# Designing a Minibinder for the PqqA Binding Protein

The target was the PqqA binding protein of *Xanthomonas campestris* pv. *campestris*.

Target sequence: MSTISRDSCPALRAGVRLQHDRARDQWVLLAPERVVELDDIALVVAQRYDGTQSLAQIAQTLAAEFDADASEIETDVIELTTTLHQKRLLRL

Starting binder sequence: MVKLYRVGRYAIVLLDGERYYLDENGNEVPASEVERLADVEELLRSGRPFREFRPNEENYPSLERYRRRVLRFAAALLRRALRAQ

Computed backbone of the complex, before any changes:
């Protein structure tokens, strides 16, 4: 499995969808073999996985949006992305 | 559920039954620094949080990183609220 870095440009793996479960008022990554619930923080990041933005670019955009330190946001983005990648939800 | 209350330029964060006090830069501050500015127990009892969200620790590699990220996000939300004034 490839290691996640700031230059990775992830996208959702084939068959994985970002979906709002209306009954539970919960955003999920829906995969054929599992459902992974996303909290509000993870959702903001996961919405930007489009295969063309690097994690560094995603972090810079979020840092500007939330008036936060870009390097700390980048660490958070990489950690979340690594977690979701380990759960087989992403392609690089 | 995470609930965020504002006291001046500080936030009180309720997370998993724990109470945290943050300045606008995301640094934890002593409770006394915030409690001198408001009746915190009354605020938490009958006030309205300025933000609520549901964290999920399964999105994070460890409990410590989960807590840290929640607090960082709370600080960001506080800064947005302060700018909206």
């Amino acid at each position: 499995m490839s290691t996640i870095s700031r230059d990775s440009c992830p996208a959702l793996r084939a068959g994985v969808r970002l979906q709002h479960d209306r009954a539970r008022d919960q955003w999920v990554l829906l995969a054929p073999e599992r459902v992974v619930e996303l909290d509000d923080i993870a959702l903001v990041v996961a919405q930007r996985y489009d295969g063309t933005q690097s994690l560094a670019q995603i972090a810079q955009t979020l840092a500007a949006e939330f008036d936060a330190d870009a390097s700390e946001i980048e660490t958070d983005v990489i950690e979340l992305t690594t977690t979701l990648h380990q759960k087989r939800l992403l392609r690089l | 559920m995470v609930k965020l209350y504002r006291v001046g330029r500080y936030a009180i964060v309720l997370l998993d039954g724990e109470r945290y006090y943050l300045d606008e830069n995301g640094n934890e501050v002593p409770a006394s620094e915030v409690e001198r500015l408001a009746d915190v127990e009354e605020l938490l009892r009958s006030g309205r949080p300025f933000r609520e969200f549901r964290p999920n620790e399964e999105n994070y590699p460890s409990l410590e990183r989960y807590r840290r990220r929640v607090l960082r996000f709370a600080a960001a939300l506080l800064r947005r609220a302060l700018r909206a004034q």

All structures and binding outcomes described here were computational predictions, and none was measured.

## Design 1: F50L+P55S+L63A

With F50L+P55S+L63A, predicted binding went up. Binder positions 50 (strand 4) and 63 (helix 3) had no consistent target contact before or after, and loop position 55 only grazed target D39 as either proline or serine.

Nearby, the backbone of binder R54 gained hydrogen bonding to target D40, while some packing against target L38 and I41 was lost. Removing the proline may have let the loop settle differently, although no substitution was tested alone. This design became the parent.

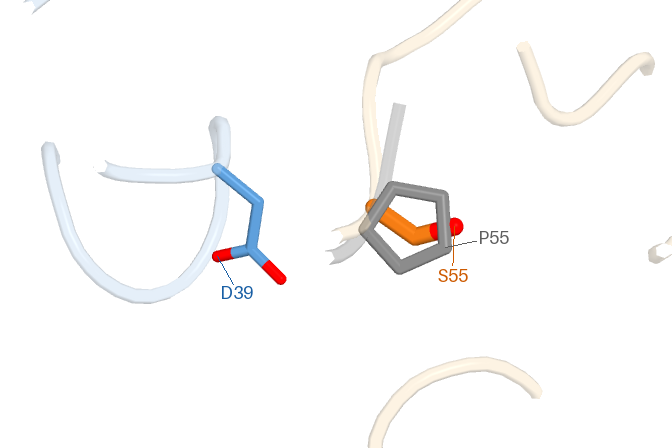
P55S beside target D39, with the old side chain in gray, the new one in orange and the target residue in blue. Here and below, any dashes link polar atoms that lie close in one sampled model; only those that persist from model to model count as bonds in the text.

## Design 2: R54D

Once R54D was introduced, the binder was predicted to hold the target more loosely than the parent did. The loop arginine had hydrogen-bonded to the backbone of target R24 and D25, rested against D39 and bonded to D40 through its own backbone.

The variant could not be placed reliably, so its contacts were unknown. Aspartate was probably too short to replace arginine, and its negative charge would be unwelcome among target D25, D39 and D40. The parent was kept.

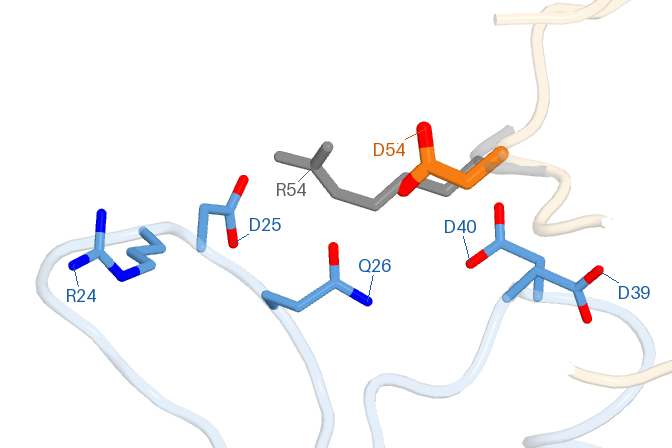
R54D with target R24, D25, Q26, D39 and D40.

## Design 3: R54Y+N59K+R72N

When R54Y+N59K+R72N was applied, binding was expected to weaken greatly. In the parent, binder R54 had made the contacts just described, and loop residue N59 had hydrogen-bonded to the backbone of target E37 and D39. Binder R72, in helix 3, had formed salt bridges with target E72 and D76.

No dependable model of the complex emerged. Disturbing the loop and helix together may have removed too much support, but the blame could not be divided. All three substitutions were discarded.

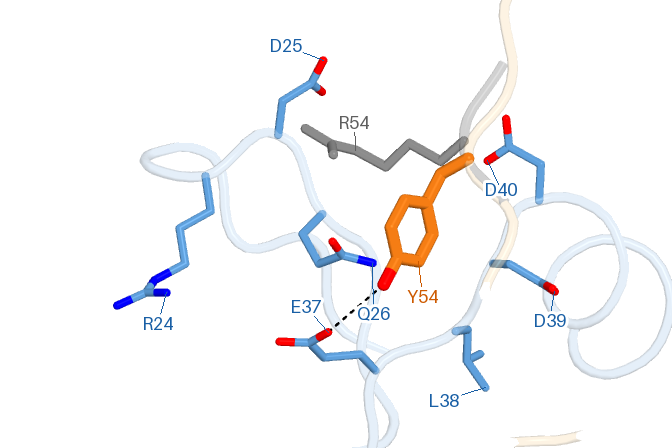
R54Y with target R24 to Q26 and E37 to D40.

## Design 4: S55V

In the S55V variant, predicted recognition of the target was about equal to the parent's. Valine, like serine, merely brushed target D39, suggesting that this loop side chain mattered little.

Elsewhere, binder R54 gained a salt bridge with target D40, while binder R72 lost its bridge to target D76. Such shifts may have offset one another, and S55 was retained.

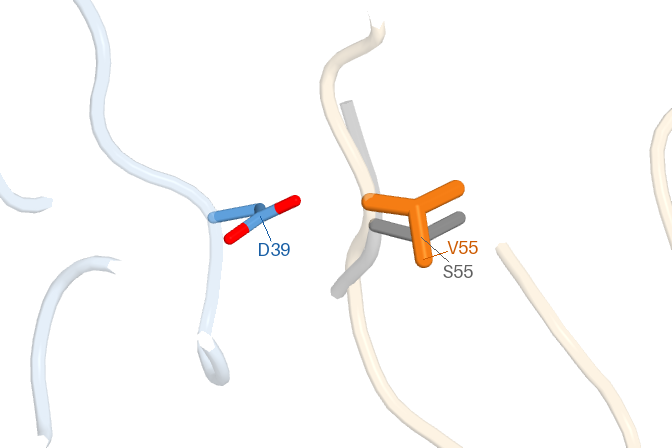
S55V beside target D39.

## Design 5: R69K

In the R69K variant, the modelled association with the target was weaker than in the parent. Both side chains reached from helix 3 to lie against target D76, but arginine formed a salt bridge with that residue, whereas lysine paired with target E79. Binder R79 also lost its salt bridge to target D67.

Positive charge alone therefore seemed insufficient. Arginine's broad, flat guanidinium group may have fitted the carboxylate of target D76 better than lysine's amine could. R69 stayed.

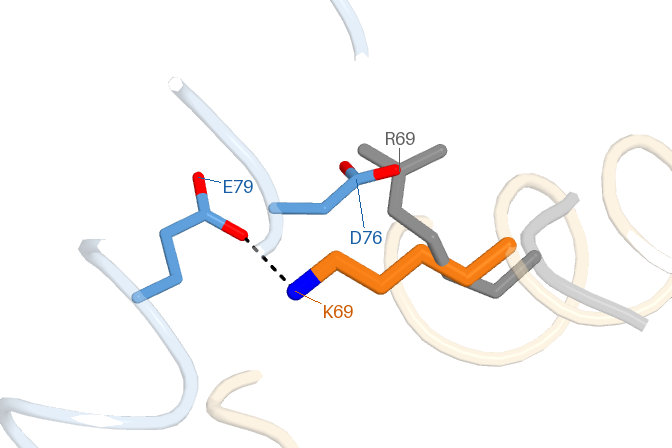
R69K with target D76 and E79.

## Design 6: N56G

With N56G, computed binding went down. The loop asparagine had hydrogen-bonded to the backbone of target E37 and nestled against D39. Glycine preserved only the hydrogen bond from its own backbone to target D39, and binder R54 lost hydrogen bonds to target D25 and D40.

Glycine removes the side chain and adds flexibility, so it probably loosened the neighbouring loop as well. The substitution was dropped.

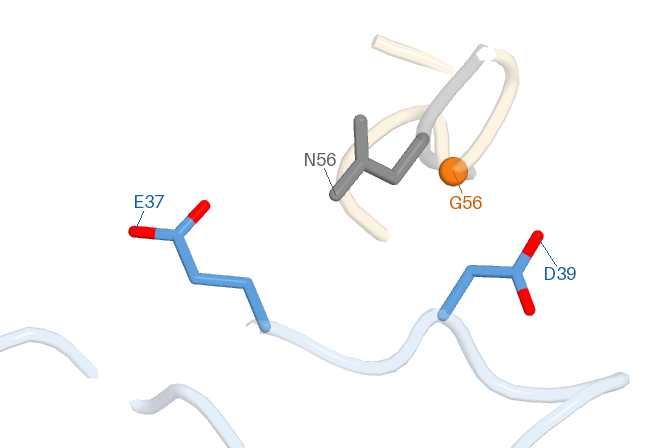
N56G with target E37 and D39.

## Design 7: E57R

Once E57R was in place, the binder was predicted to grip the target more tightly. Neither residue at this loop position made lasting contact with the target, so the contacts did not explain the gain.

One possibility was longer-range attraction, since exchanging a negative charge for a positive one would suit this acidic target surface. The design became the new parent.

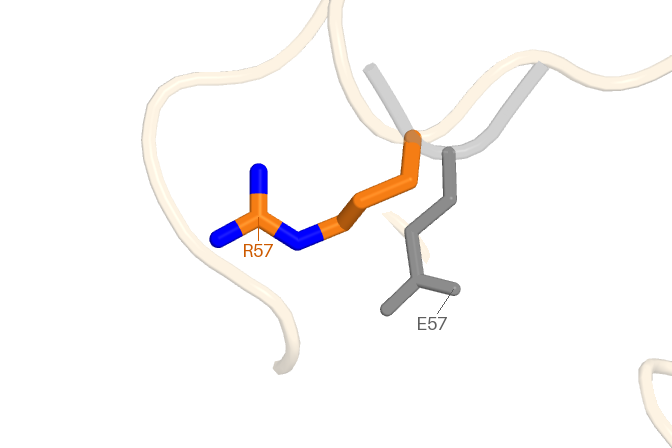
E57R, with no target residue near enough to be drawn.

## Design 8: R68I

When R68I was applied, binding was expected to persist essentially unchanged. Binder R68, in helix 3, had formed salt bridges with target D76 and E79, whereas isoleucine had no regular partner on the target.

Surface salt bridges often contribute little because water competes for the charges. New interactions of binder R54 with target Q26 and D40 may also have compensated. The parent was kept.

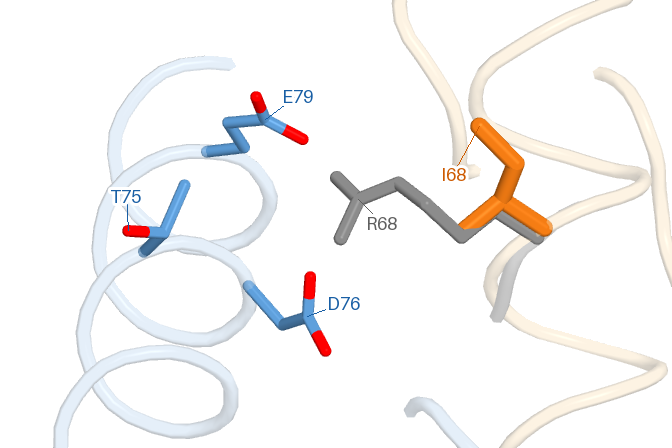
R68I with target T75, D76 and E79.

## Design 9: R68W

In the R68W variant, modelled recognition roughly matched the parent's. Tryptophan gave up the salt bridges to target D76 and E79 and leaned against target E72. Binder R72 lost its own packing there, along with its bridge to target D76, while binder R69 gained contact with target I41.

The charge at binder position 68 again appeared dispensable, but tryptophan offered no advantage and was not carried forward.

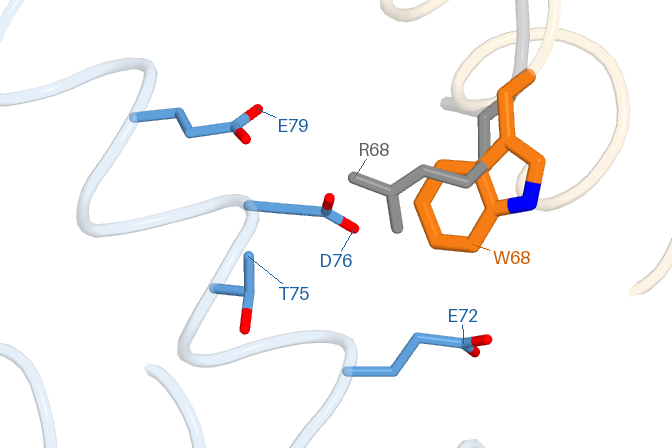
R68W with target E72, T75, D76 and E79.

## Design 10: S55N+N59M+R79K

In the S55N+N59M+R79K variant, the predicted association was slightly weaker than in the parent. Binder position 55 still only skimmed target D39, and K79 in helix 3 preserved arginine's hydrogen bond to the backbone of target D67.

Binder M59 kept contact with target A42 and reached L80 and L84, but forfeited asparagine's hydrogen bonds to the target backbone at E37 and D39. Hydrophobic packing may have nearly repaid that loss, although the accompanying substitutions left this uncertain. None was retained.

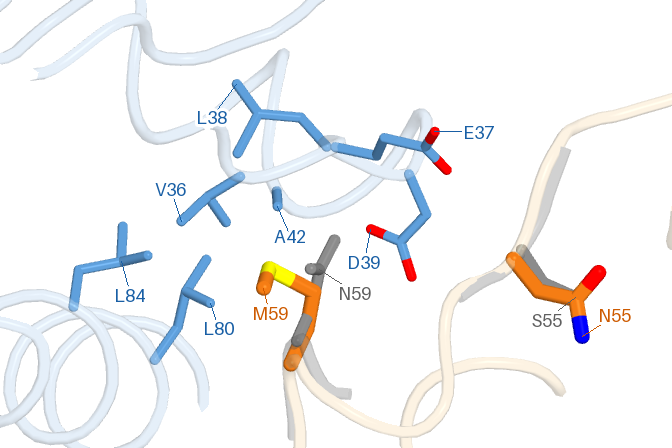
N59M and S55N with target V36 to D39, A42, L80 and L84.

## Design 11: R68N

With R68N, predicted binding fell. Asparagine lost the salt bridges to target D76 and E79 without replacing them, and binder R72 lost its packing and salt bridge with target E72.

Because isoleucine and tryptophan had been tolerated, the missing charge was an unlikely explanation on its own. Asparagine is small, polar and a poor helix former, so it may have supported helix 3 less well. R68 remained.

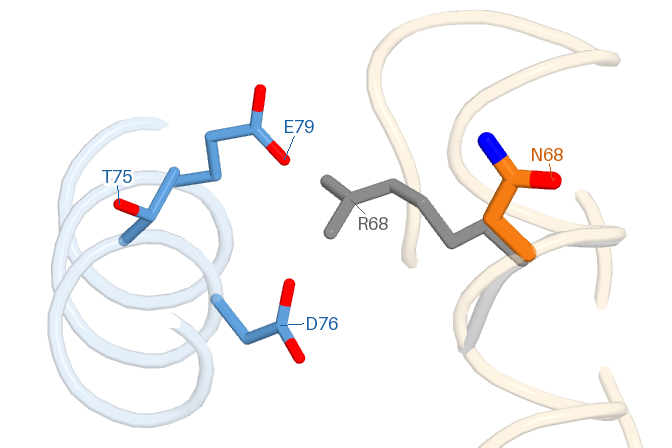
R68N with target T75, D76 and E79.

## Design 12: N56P+E58S+Y60S

Once N56P+E58S+Y60S was introduced, the binder was predicted to hold the target far more loosely. In the parent's loop, N56 and Y60 had both pressed against and hydrogen-bonded to target D39, while E58 had made only glancing contact with target T83 and K87.

The variant's position on the target was too uncertain to interpret. Proline lacks a backbone amide hydrogen and serine lacks tyrosine's reach, so the hold on target D39 plausibly failed, though individual effects were unresolved. The parent was kept.

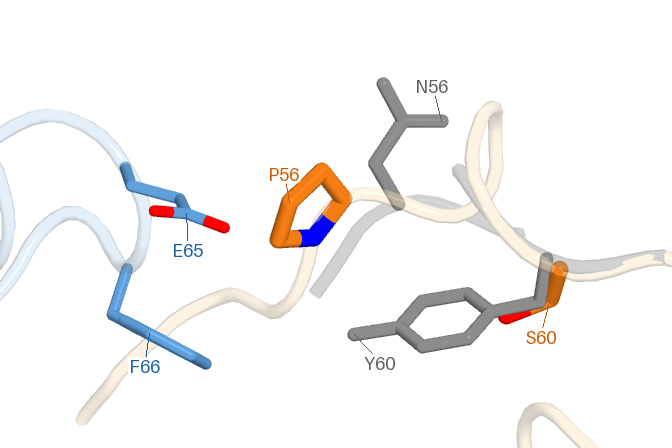
N56P and Y60S with target E65 and F66, shown with the parent superimposed on the variant's pose.

## Design 13: R65N

When R65N was applied, binding was expected to strengthen slightly. Binder R65, in helix 3, had lain against target E79 and formed a salt bridge with it. Asparagine made a hydrogen bond to the same residue.

A neutral partner thus seemed adequate here, and the shorter side chain may have given up less freedom on binding. This design became the parent.

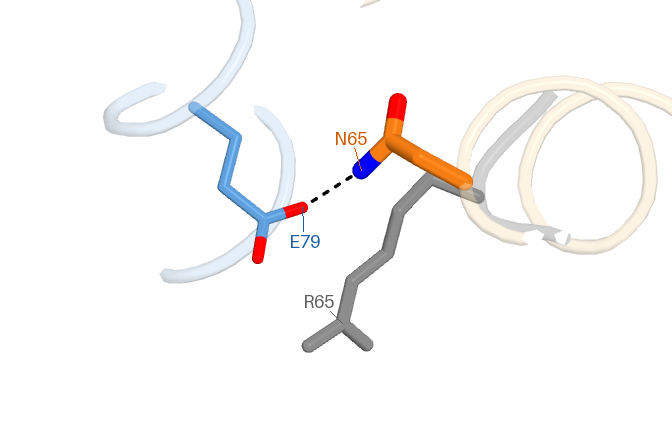
R65N beside target E79.

## Design 14: N56R+Y60L+N65R

In the N56R+Y60L+N65R variant, the computed association was far weaker than in the parent. Binder R56 stayed against target D39 but traded the hydrogen bond to the backbone of target E37 for a salt bridge. Binder L60 lost tyrosine's hydrogen bond and packing with target D39, and the unchanged binder N59 lost its hydrogen bonds to the target backbone.

Binder R65 restored the salt bridge to target E79. Since that position alone had made only a slight difference, the loop substitutions probably caused most of the decline. The design was set aside.

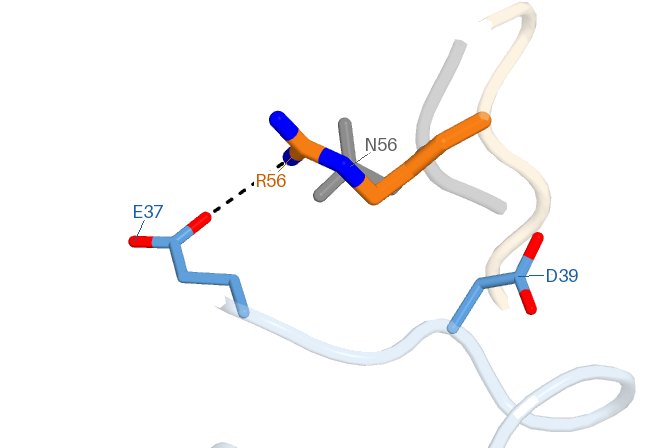
N56R with target E37 and D39.

## The resulting binder

Design 13 was the best overall. It carried F50L+P55S+E57R+L63A+R65N and was predicted to bind far better than the starting binder, with moderate confidence in the modelled interface.

Final binder sequence: MVKLYRVGRYAIVLLDGERYYLDENGNEVPASEVERLADVEELLRSGRPLREFRSNRENYPSAENYRRRVLRFAAALLRRALRAQ

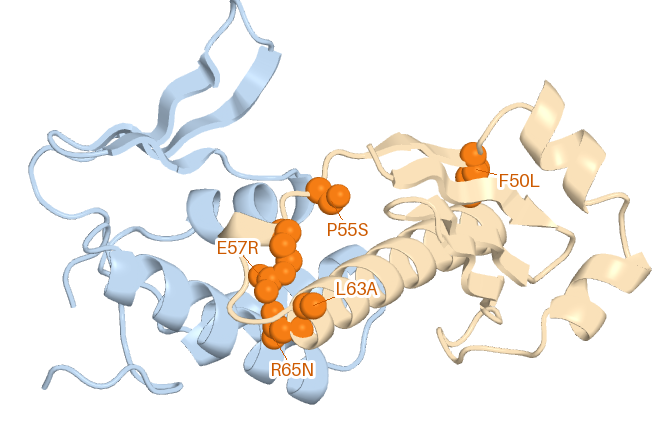
The whole final complex, with the target in pale blue, the binder in pale orange and side chains that differ from the start as orange spheres.

## What this target wants from a binder

The predictions favored a binder loop that hydrogen-bonded along target E37 to D40, with arginine at 54, asparagines at 56 and 59, and tyrosine at 60. Evidence for the last two came only from contacts and combined substitutions. Arginine was also preferred to glutamate at binder position 57.

In helix 3, the favored design placed binder R69 against target D76 and binder R72 against target E72 and D76. Asparagine sufficed at binder position 65, and 68 accepted arginine or a bulky hydrophobic residue. Binder F53 and F73 covered target I41, with F73 also meeting target F66, but neither was varied.

The predictions argued against aspartate at binder position 54, glycine at 56, asparagine at 68 and lysine at 69. Most strongly disfavored were combinations that replaced several of the loop's hydrogen-bonding residues at once.